Nanobody substitutions against ribosomal protein eL31

The target is large ribosomal subunit protein eL31 from the TACK group: MSEEKEKSKSEEEKAVKAEAKKEIVEERIYTVPLSRAWIMPVTKRAPRAIRILKAFIKRHMKADEGSIVISNEVNEEIWSRGIEKPPRKIRVKAAKDKDGIVTVYLAEGD

The starting nanobody, numbered sequentially rather than by an antibody scheme: QLQLVESGGGLVQPGGSLRLSCEASGSNFRLYAMAWYRQAPGKQRELVAWINDQSFAAYADSVKGRFTISRDNAKNTVYLQMNSLRPEDTAIYYCAADYLYDEYPIEHWGKGTPVTVSS

This is the structural model for those sequences.
Amino acid sequence: MSEEKEKSKSEEEKAVKAEAKKEIVEERIYTVPLSRAWIMPVTKRAPRAIRILKAFIKRHMKADEGSIVISNEVNEEIWSRGIEKPPRKIRVKAAKDKDGIVTVYLAEGD
Amino acid sequence: QLQLVESGGGLVQPGGSLRLSCEASGSNFRLYAMAWYRQAPGKQRELVAWINDQSFAAYADSVKGRFTISRDNAKNTVYLQMNSLRPEDTAIYYCAADYLYDEYPIEHWGKGTPVTVSS
């Protein structure tokens, strides 16, 4: 039991941080172009950037709909300059677990 | 097809609060991003708040810190809590849903609920 702690003797179920360990079966780093979001009217650019990112991950990692989780840090990066100015590209790390759920994090540097 | 019905609008004094609700009828609500837009007379419709299918929320600068968007997938409902209301917040508020996993945009809009902030 690698981190058998999830049976944490109940000593404190205080926000025991979600230390639920995920078993990652596939992990890839991408630089995802988002510039097509800028074609949209300004009130739709950041939401469009999110859709472009999800479509990219769905295609490249063969993920099912509803199985792609965009982490808060990626969401914050895309929205950081407001709805009108999403980044033109974003470097991410996509990790698929054994259940087929793909979680997308910011990647460090290029 | 998702049908959206807004409620909770009304007349309120500056500094007051309102809570808008948007009930969705239809399937797959949990796979939609939900948003509130508003349109004042003579102005373009603008985004107020957006919440994705994972409950991450984003806000227009003009409402940040005063408005909170949330969702309850068990009730197929999205909410907008509006605090510290100002006359500039007067508008018709529209609920919108955007399906996140289709190649083509699939957008659904409510009919709107009016909000008036006035002395």

All structures and changes in binding described here are computed predictions, not laboratory measurements.

Round 1 tries W50V in the binder's CDR2. The variant's predicted grip on the target is far looser than before. W50 lies against target P47, I50 and W79, and with valine the complex cannot be modelled reliably. The small side chain probably cannot cover the hydrophobic patch that the indole spans.

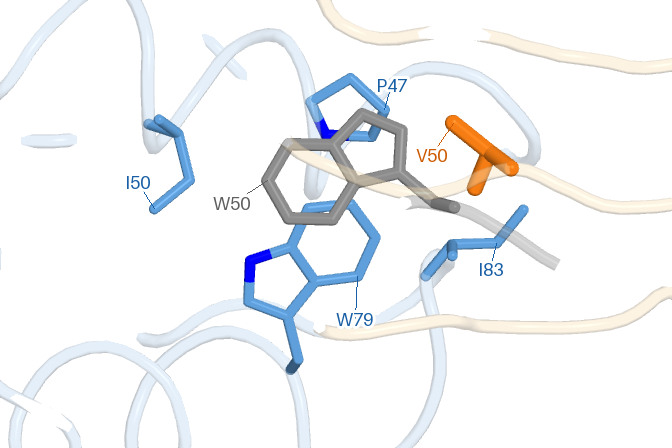
W50V, with the old side chain in gray, the new one in orange and target P47, I50, W79 and I83 in blue. Throughout, dashed lines are the polar contacts of just the one model drawn; only those that persist from model to model count as bonds in the text.

Round 2 makes D98T in CDR3, after which the complex is predicted to be much less stable. Binder D98 forms a salt bridge with target R51, which neutral threonine cannot do. That lost charge pairing is a likely cause, though the variant's placement on the target is uncertain.

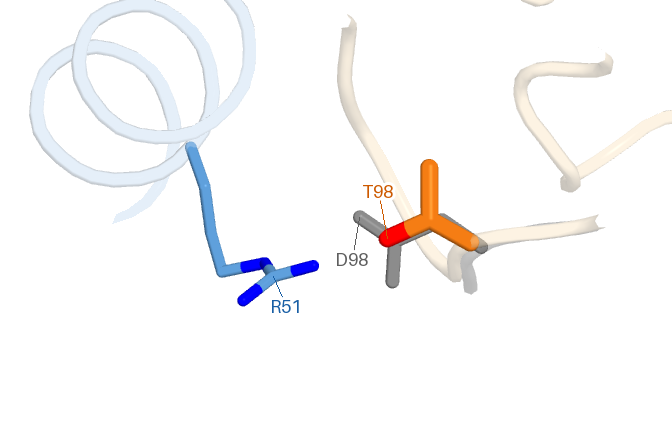
D98T beside target R51, with the variant laid onto the earlier design's pose.

Round 3 introduces Y101H into CDR3, and it impairs predicted binding. The tyrosine hydrogen-bonds to target K54 and rests against K54, E65, G66 and I68. The histidine variant yields no dependable structure, but its smaller ring may be unable to reach across these residues.

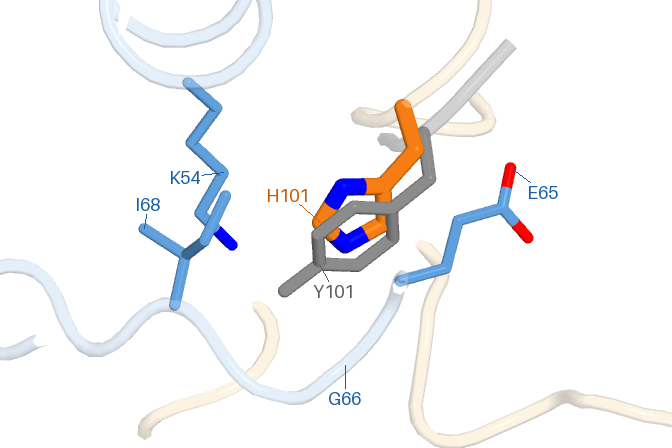
Y101H with target K54, E65, G66 and I68.

Round 4 tests W50R, and the modelled grip is far weaker. Arginine puts a flexible, charged chain where tryptophan meets target P47, I50 and W79, and no clear binding arrangement emerges. Taken with valine, this suggests that the position needs both bulk and a broad nonpolar face.

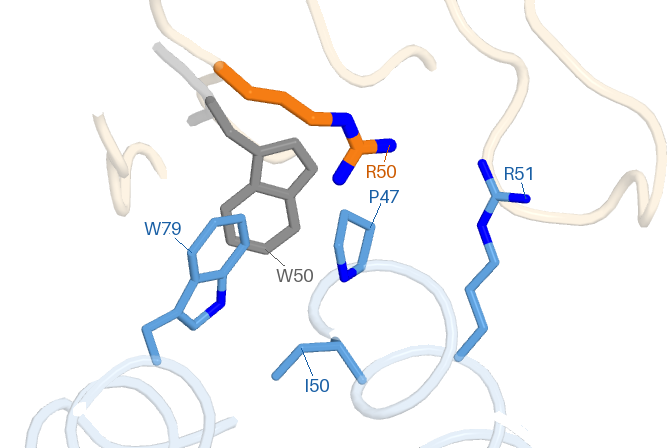
W50R with target P47, I50, R51 and W79.

Round 5 makes Q54N in CDR2, and the computed complex is more stable. Asparagine keeps the glutamine's contact with target V69 and adds a hydrogen bond to the backbone of target I70. Elsewhere, binder L31 settles against target E65. The shorter side chain seems to set its amide at a better distance from the target strand. The Q54N variant becomes the incumbent.

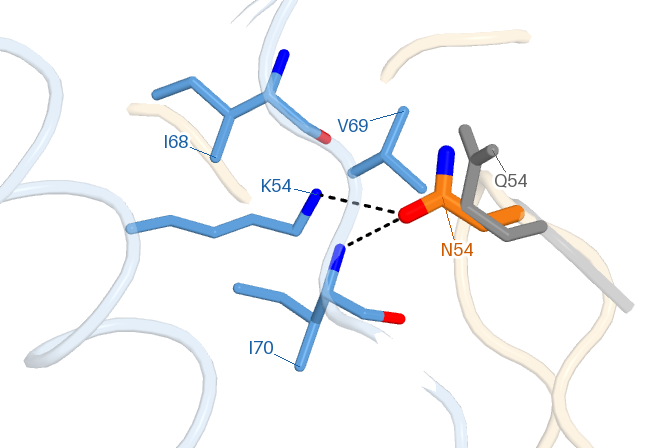
Q54N with target K54, I68, V69 and I70.

Round 6 introduces D98E, which improves predicted binding. Glutamate retains the salt bridge to target R51 and now also packs against that arginine, while binder E103 gains contact with target A55. Hydrogen bonds from binder Y37 and N54 to the target backbone, at T43 and I70 respectively, drop out. The same charge with a longer reach apparently outweighs those losses. The incumbent now carries Q54N and D98E.

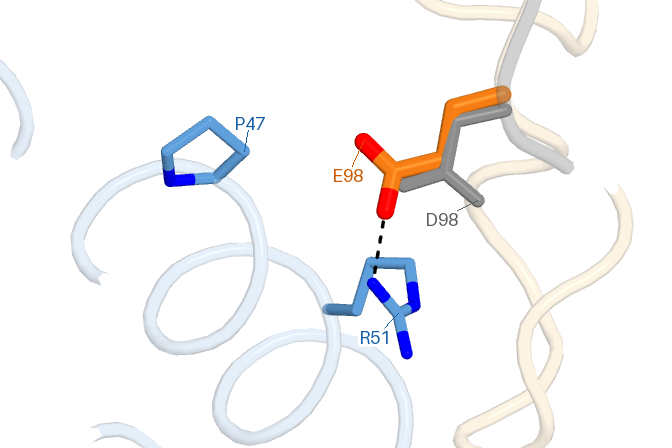
D98E with target P47 and R51.

Round 7 tries N52S in CDR2, and the variant is expected to hold the target more tightly. N52 only grazes target N75, and serine makes no consistent contact at all. Nearby, however, binder N54 gains a hydrogen bond to target K54 and recovers the one to the I70 backbone. The benefit may be indirect, with a smaller residue letting the loop seat better. N52S joins Q54N and D98E in the incumbent.

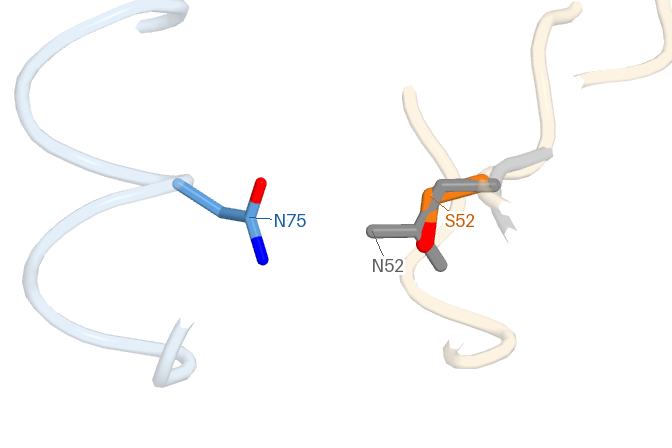
N52S with target N75.

Round 8 makes P105K in CDR3, leaving the modelled complex about equally stable. Proline scarcely meets target R51, whereas the lysine hydrogen-bonds to it through its backbone. Binder Y99 adds a backbone hydrogen bond to R51 and contact with target E65, and binder Y101 bonds to the target's G66 backbone. In exchange, binder N54 loses its bonds to target K54 and I70, and binder E98 loses its salt bridge. Gains and losses appear to cancel, and the incumbent stays.

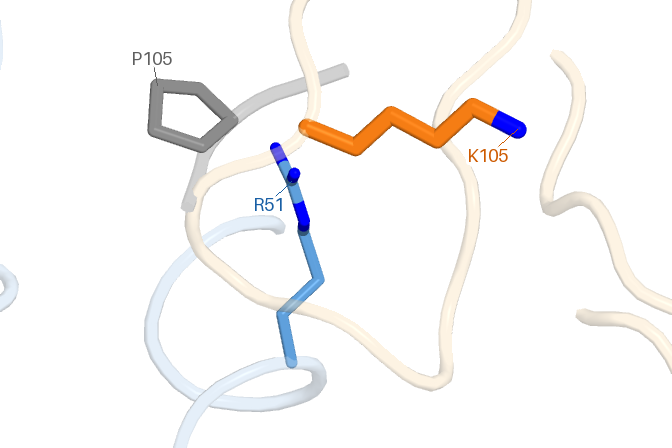
P105K with target R51.

Round 9 puts E98H into the incumbent, where it weakens predicted binding. Glutamate's packing and salt bridge with target R51 give way to a histidine with no lasting target contact, and binder N54 loses its bond to the target's I70 backbone. Like the threonine result, this points to a need for negative charge opposite R51.

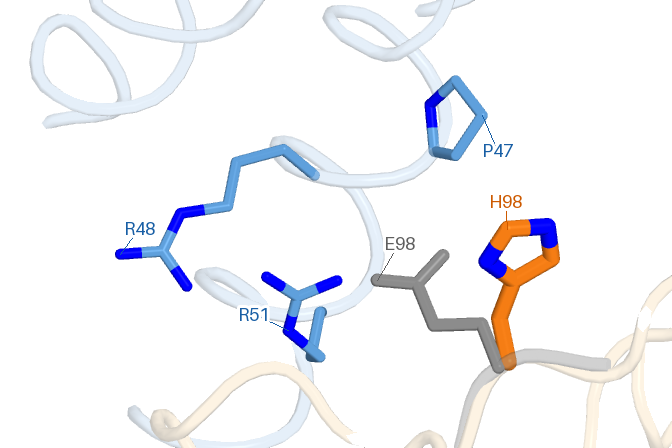
E98H with target P47, R48 and R51.

Round 10 tests R30K in CDR1, and the predicted grip is neither appreciably tighter nor looser. Arginine just brushes target E65 and G66, and lysine has no persistent partner. A swap that preserves charge at the rim of the interface presumably has little to disturb. The incumbent keeps R30.

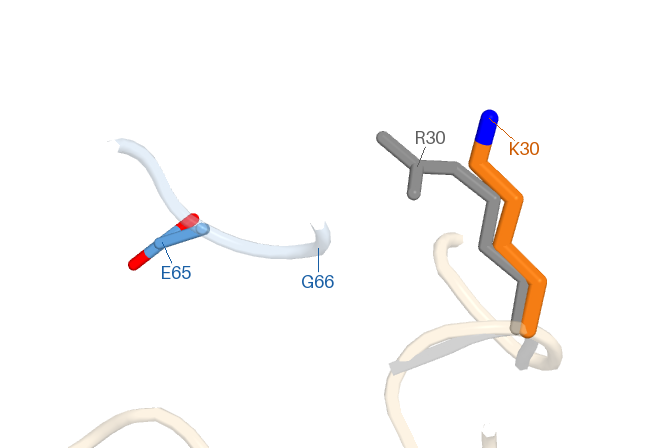
R30K with target E65 and G66.

Round 11 makes Y101Q, after which the computed complex is less stable. Glutamine keeps the contact with target E65 and the backbone hydrogen bond that the incumbent's tyrosine makes to target K58, and it adds a bond to the G66 backbone. It gives up the hydrogen bond to target K54 and the packing against K54, G66 and I68. Binder N54 also loses its bond to K54, and binder E98 its packing against target R51. A polar group alone seems a poor substitute for the ring.

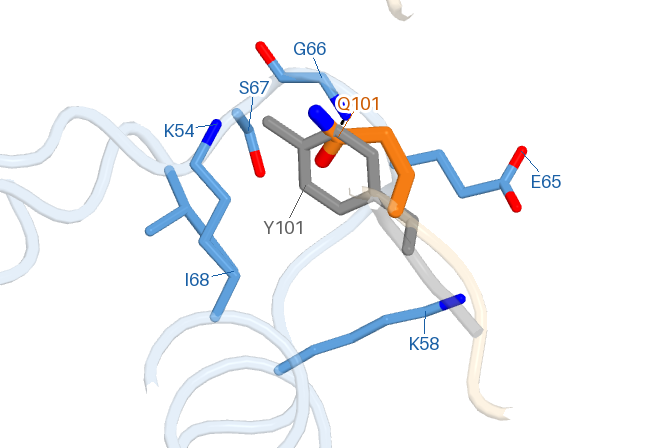
Y101Q with target K54, K58, E65, G66 and I68.

Round 12 introduces W50V again, now into the current incumbent, and it severely impairs modelled binding. Tryptophan still covers target P47, I50 and W79, and the valine variant again cannot be placed with confidence. The substitutions carried forward do not appear to make this contact dispensable.

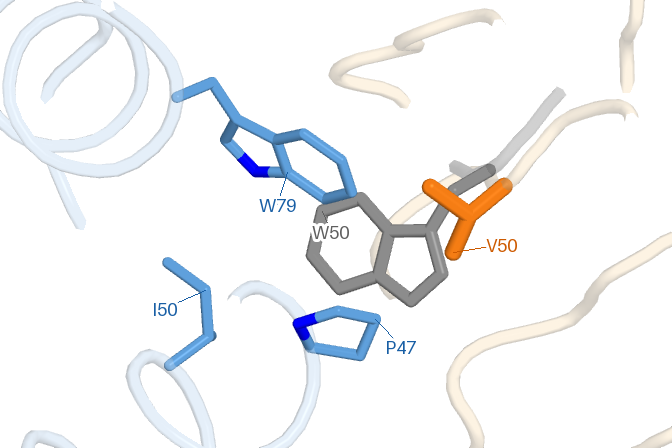
W50V with target P47, I50 and W79.

Round 13 tries Y101L, and the expected grip is much looser. Leucine still touches target K54 and E65, but lacks tyrosine's hydrogen bonds to K54 and K58 and its reach to G66 and I68. Binder L31 comes away from target E65, and binder E98 loses both its packing and its salt bridge with target R51. Hydrophobicity alone seems insufficient here, and the tyrosine may also help position other binder residues.

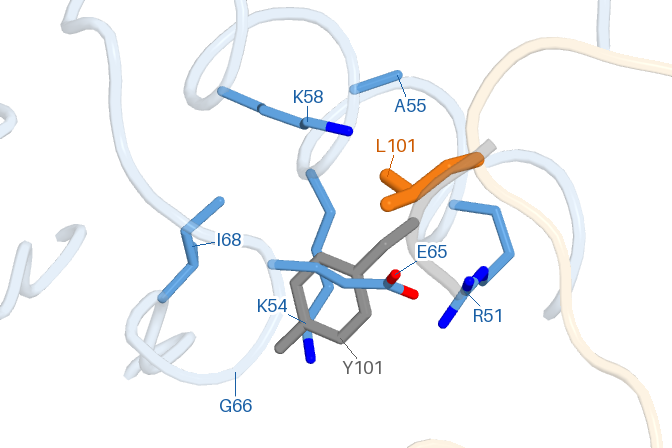
Y101L with target R51, K54, K58, E65, G66 and I68.

Round 14 makes L100W in CDR3, and the predicted complex is far less stable. Leucine rests on target K54, while tryptophan spreads over R51, K54, K58 and I68. Next door, binder Y101 loses its hydrogen bond to K54 and its packing against target K54 and G66. The indole probably crowds the tyrosine out, so the wider contact comes at the cost of a more valuable one.

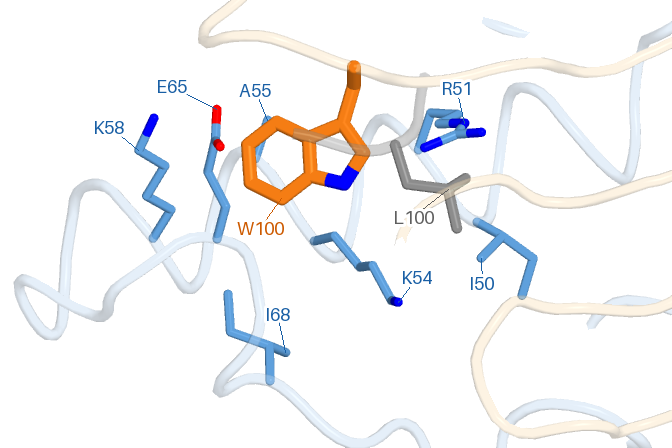
L100W with target R51, K54, K58 and I68.

Round 15 introduces Y99D into CDR3, with essentially no effect on predicted binding. Tyrosine's hydrogen bond to target E65 disappears, and aspartate only skims target R51. New hydrogen bonds link binder N54 and Y101 to the target backbone at I68 and G66 respectively, and binder E98 gains a salt bridge to target R48. Meanwhile, E98 stops packing against R51, and Y101 loses its backbone bond to target K58. The rearrangement seems an even trade, and Y99 is retained.

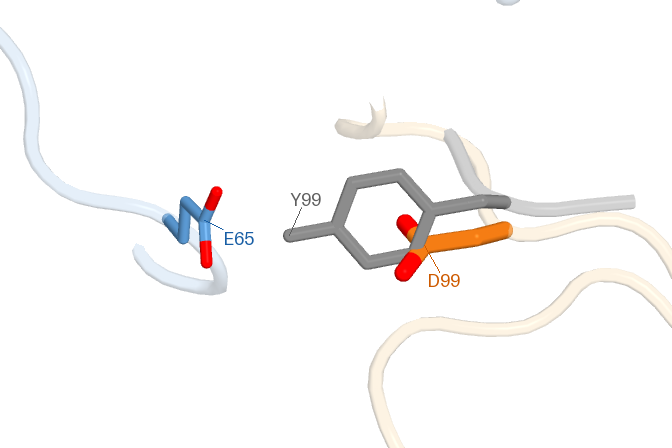
Y99D with target E65.

Round 16 repeats Y101H on the current incumbent, and the computed grip is far looser. Histidine preserves only the backbone hydrogen bond to target K58, losing tyrosine's contacts with K54, E65, G66 and I68. Binder L31 also parts from target E65. Together with glutamine and leucine, this suggests that the site favors a large ring combined with a polar tip.

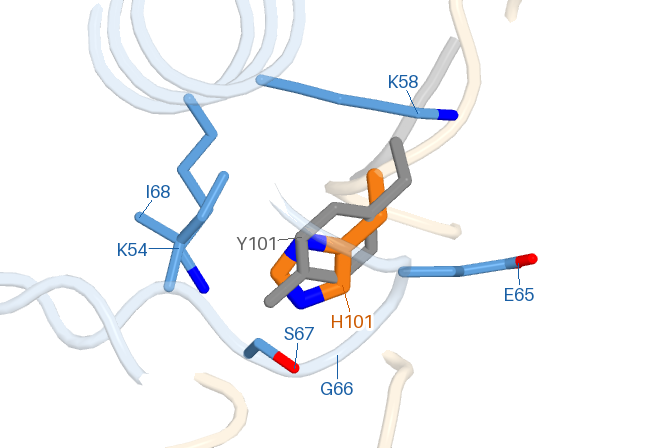
Y101H with target K54, K58, E65, G66 and I68.

Round 17 makes L31I in CDR1, and the modelled complex is about as stable as before. Both isomers lie against target E65, so the site seems to tolerate either branching. Binder N54 adds a hydrogen bond to the target's I68 backbone and binder Y99 packs against E65, but the contacts do not explain why these bring no benefit. L31I is not carried forward.

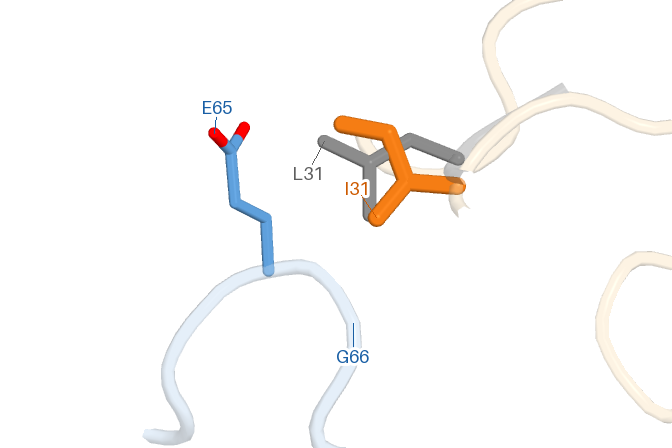
L31I with target E65 and G66.

The best design overall carries N52S, Q54N and D98E, and is predicted to bind far better than the start: QLQLVESGGGLVQPGGSLRLSCEASGSNFRLYAMAWYRQAPGKQRELVAWISDNSFAAYADSVKGRFTISRDNAKNTVYLQMNSLRPEDTAIYYCAAEYLYDEYPIEHWGKGTPVTVSS

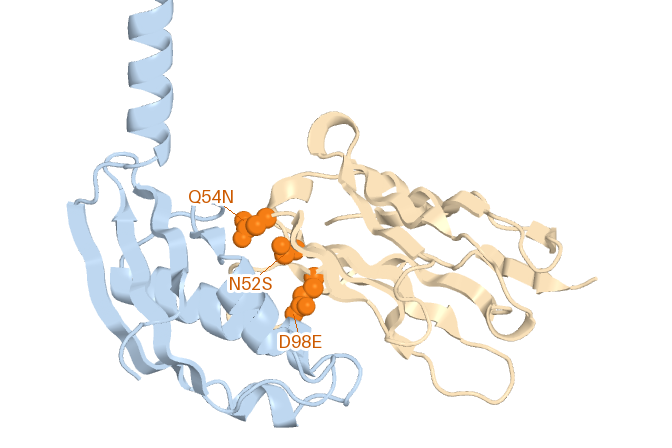
The whole final complex, with the target in pale blue, the binder in pale orange and the side chains changed by N52S, Q54N and D98E as orange spheres.

The predictions favor a binder that covers this target's hydrophobic patch with aromatic side chains and meets its basic residues with acidic ones. Binder position 50 needs tryptophan's broad face against target P47, I50 and W79. Position 101 does best with tyrosine, which bonds to target K54 while reaching E65, G66 and I68. Position 98 calls for an acid opposite target R51, preferably glutamate. In CDR2, the shorter amide of N54 suits the target strand at V69 and I70, apparently helped by a small serine at position 52.

In the final model, binder L47, F56 and A58 also surround target W79, and binder D53, E103 and E107 form salt bridges with target K54, R59 and K44 respectively, although no round varies these positions. Binder positions 30, 31, 99 and 105 tolerate the substitutions tried. The predictions argue against a small or charged residue at 50, loss of the acid at 98, histidine, glutamine or leucine at 101, and tryptophan's bulk at 100, where it appears to displace the neighboring tyrosine.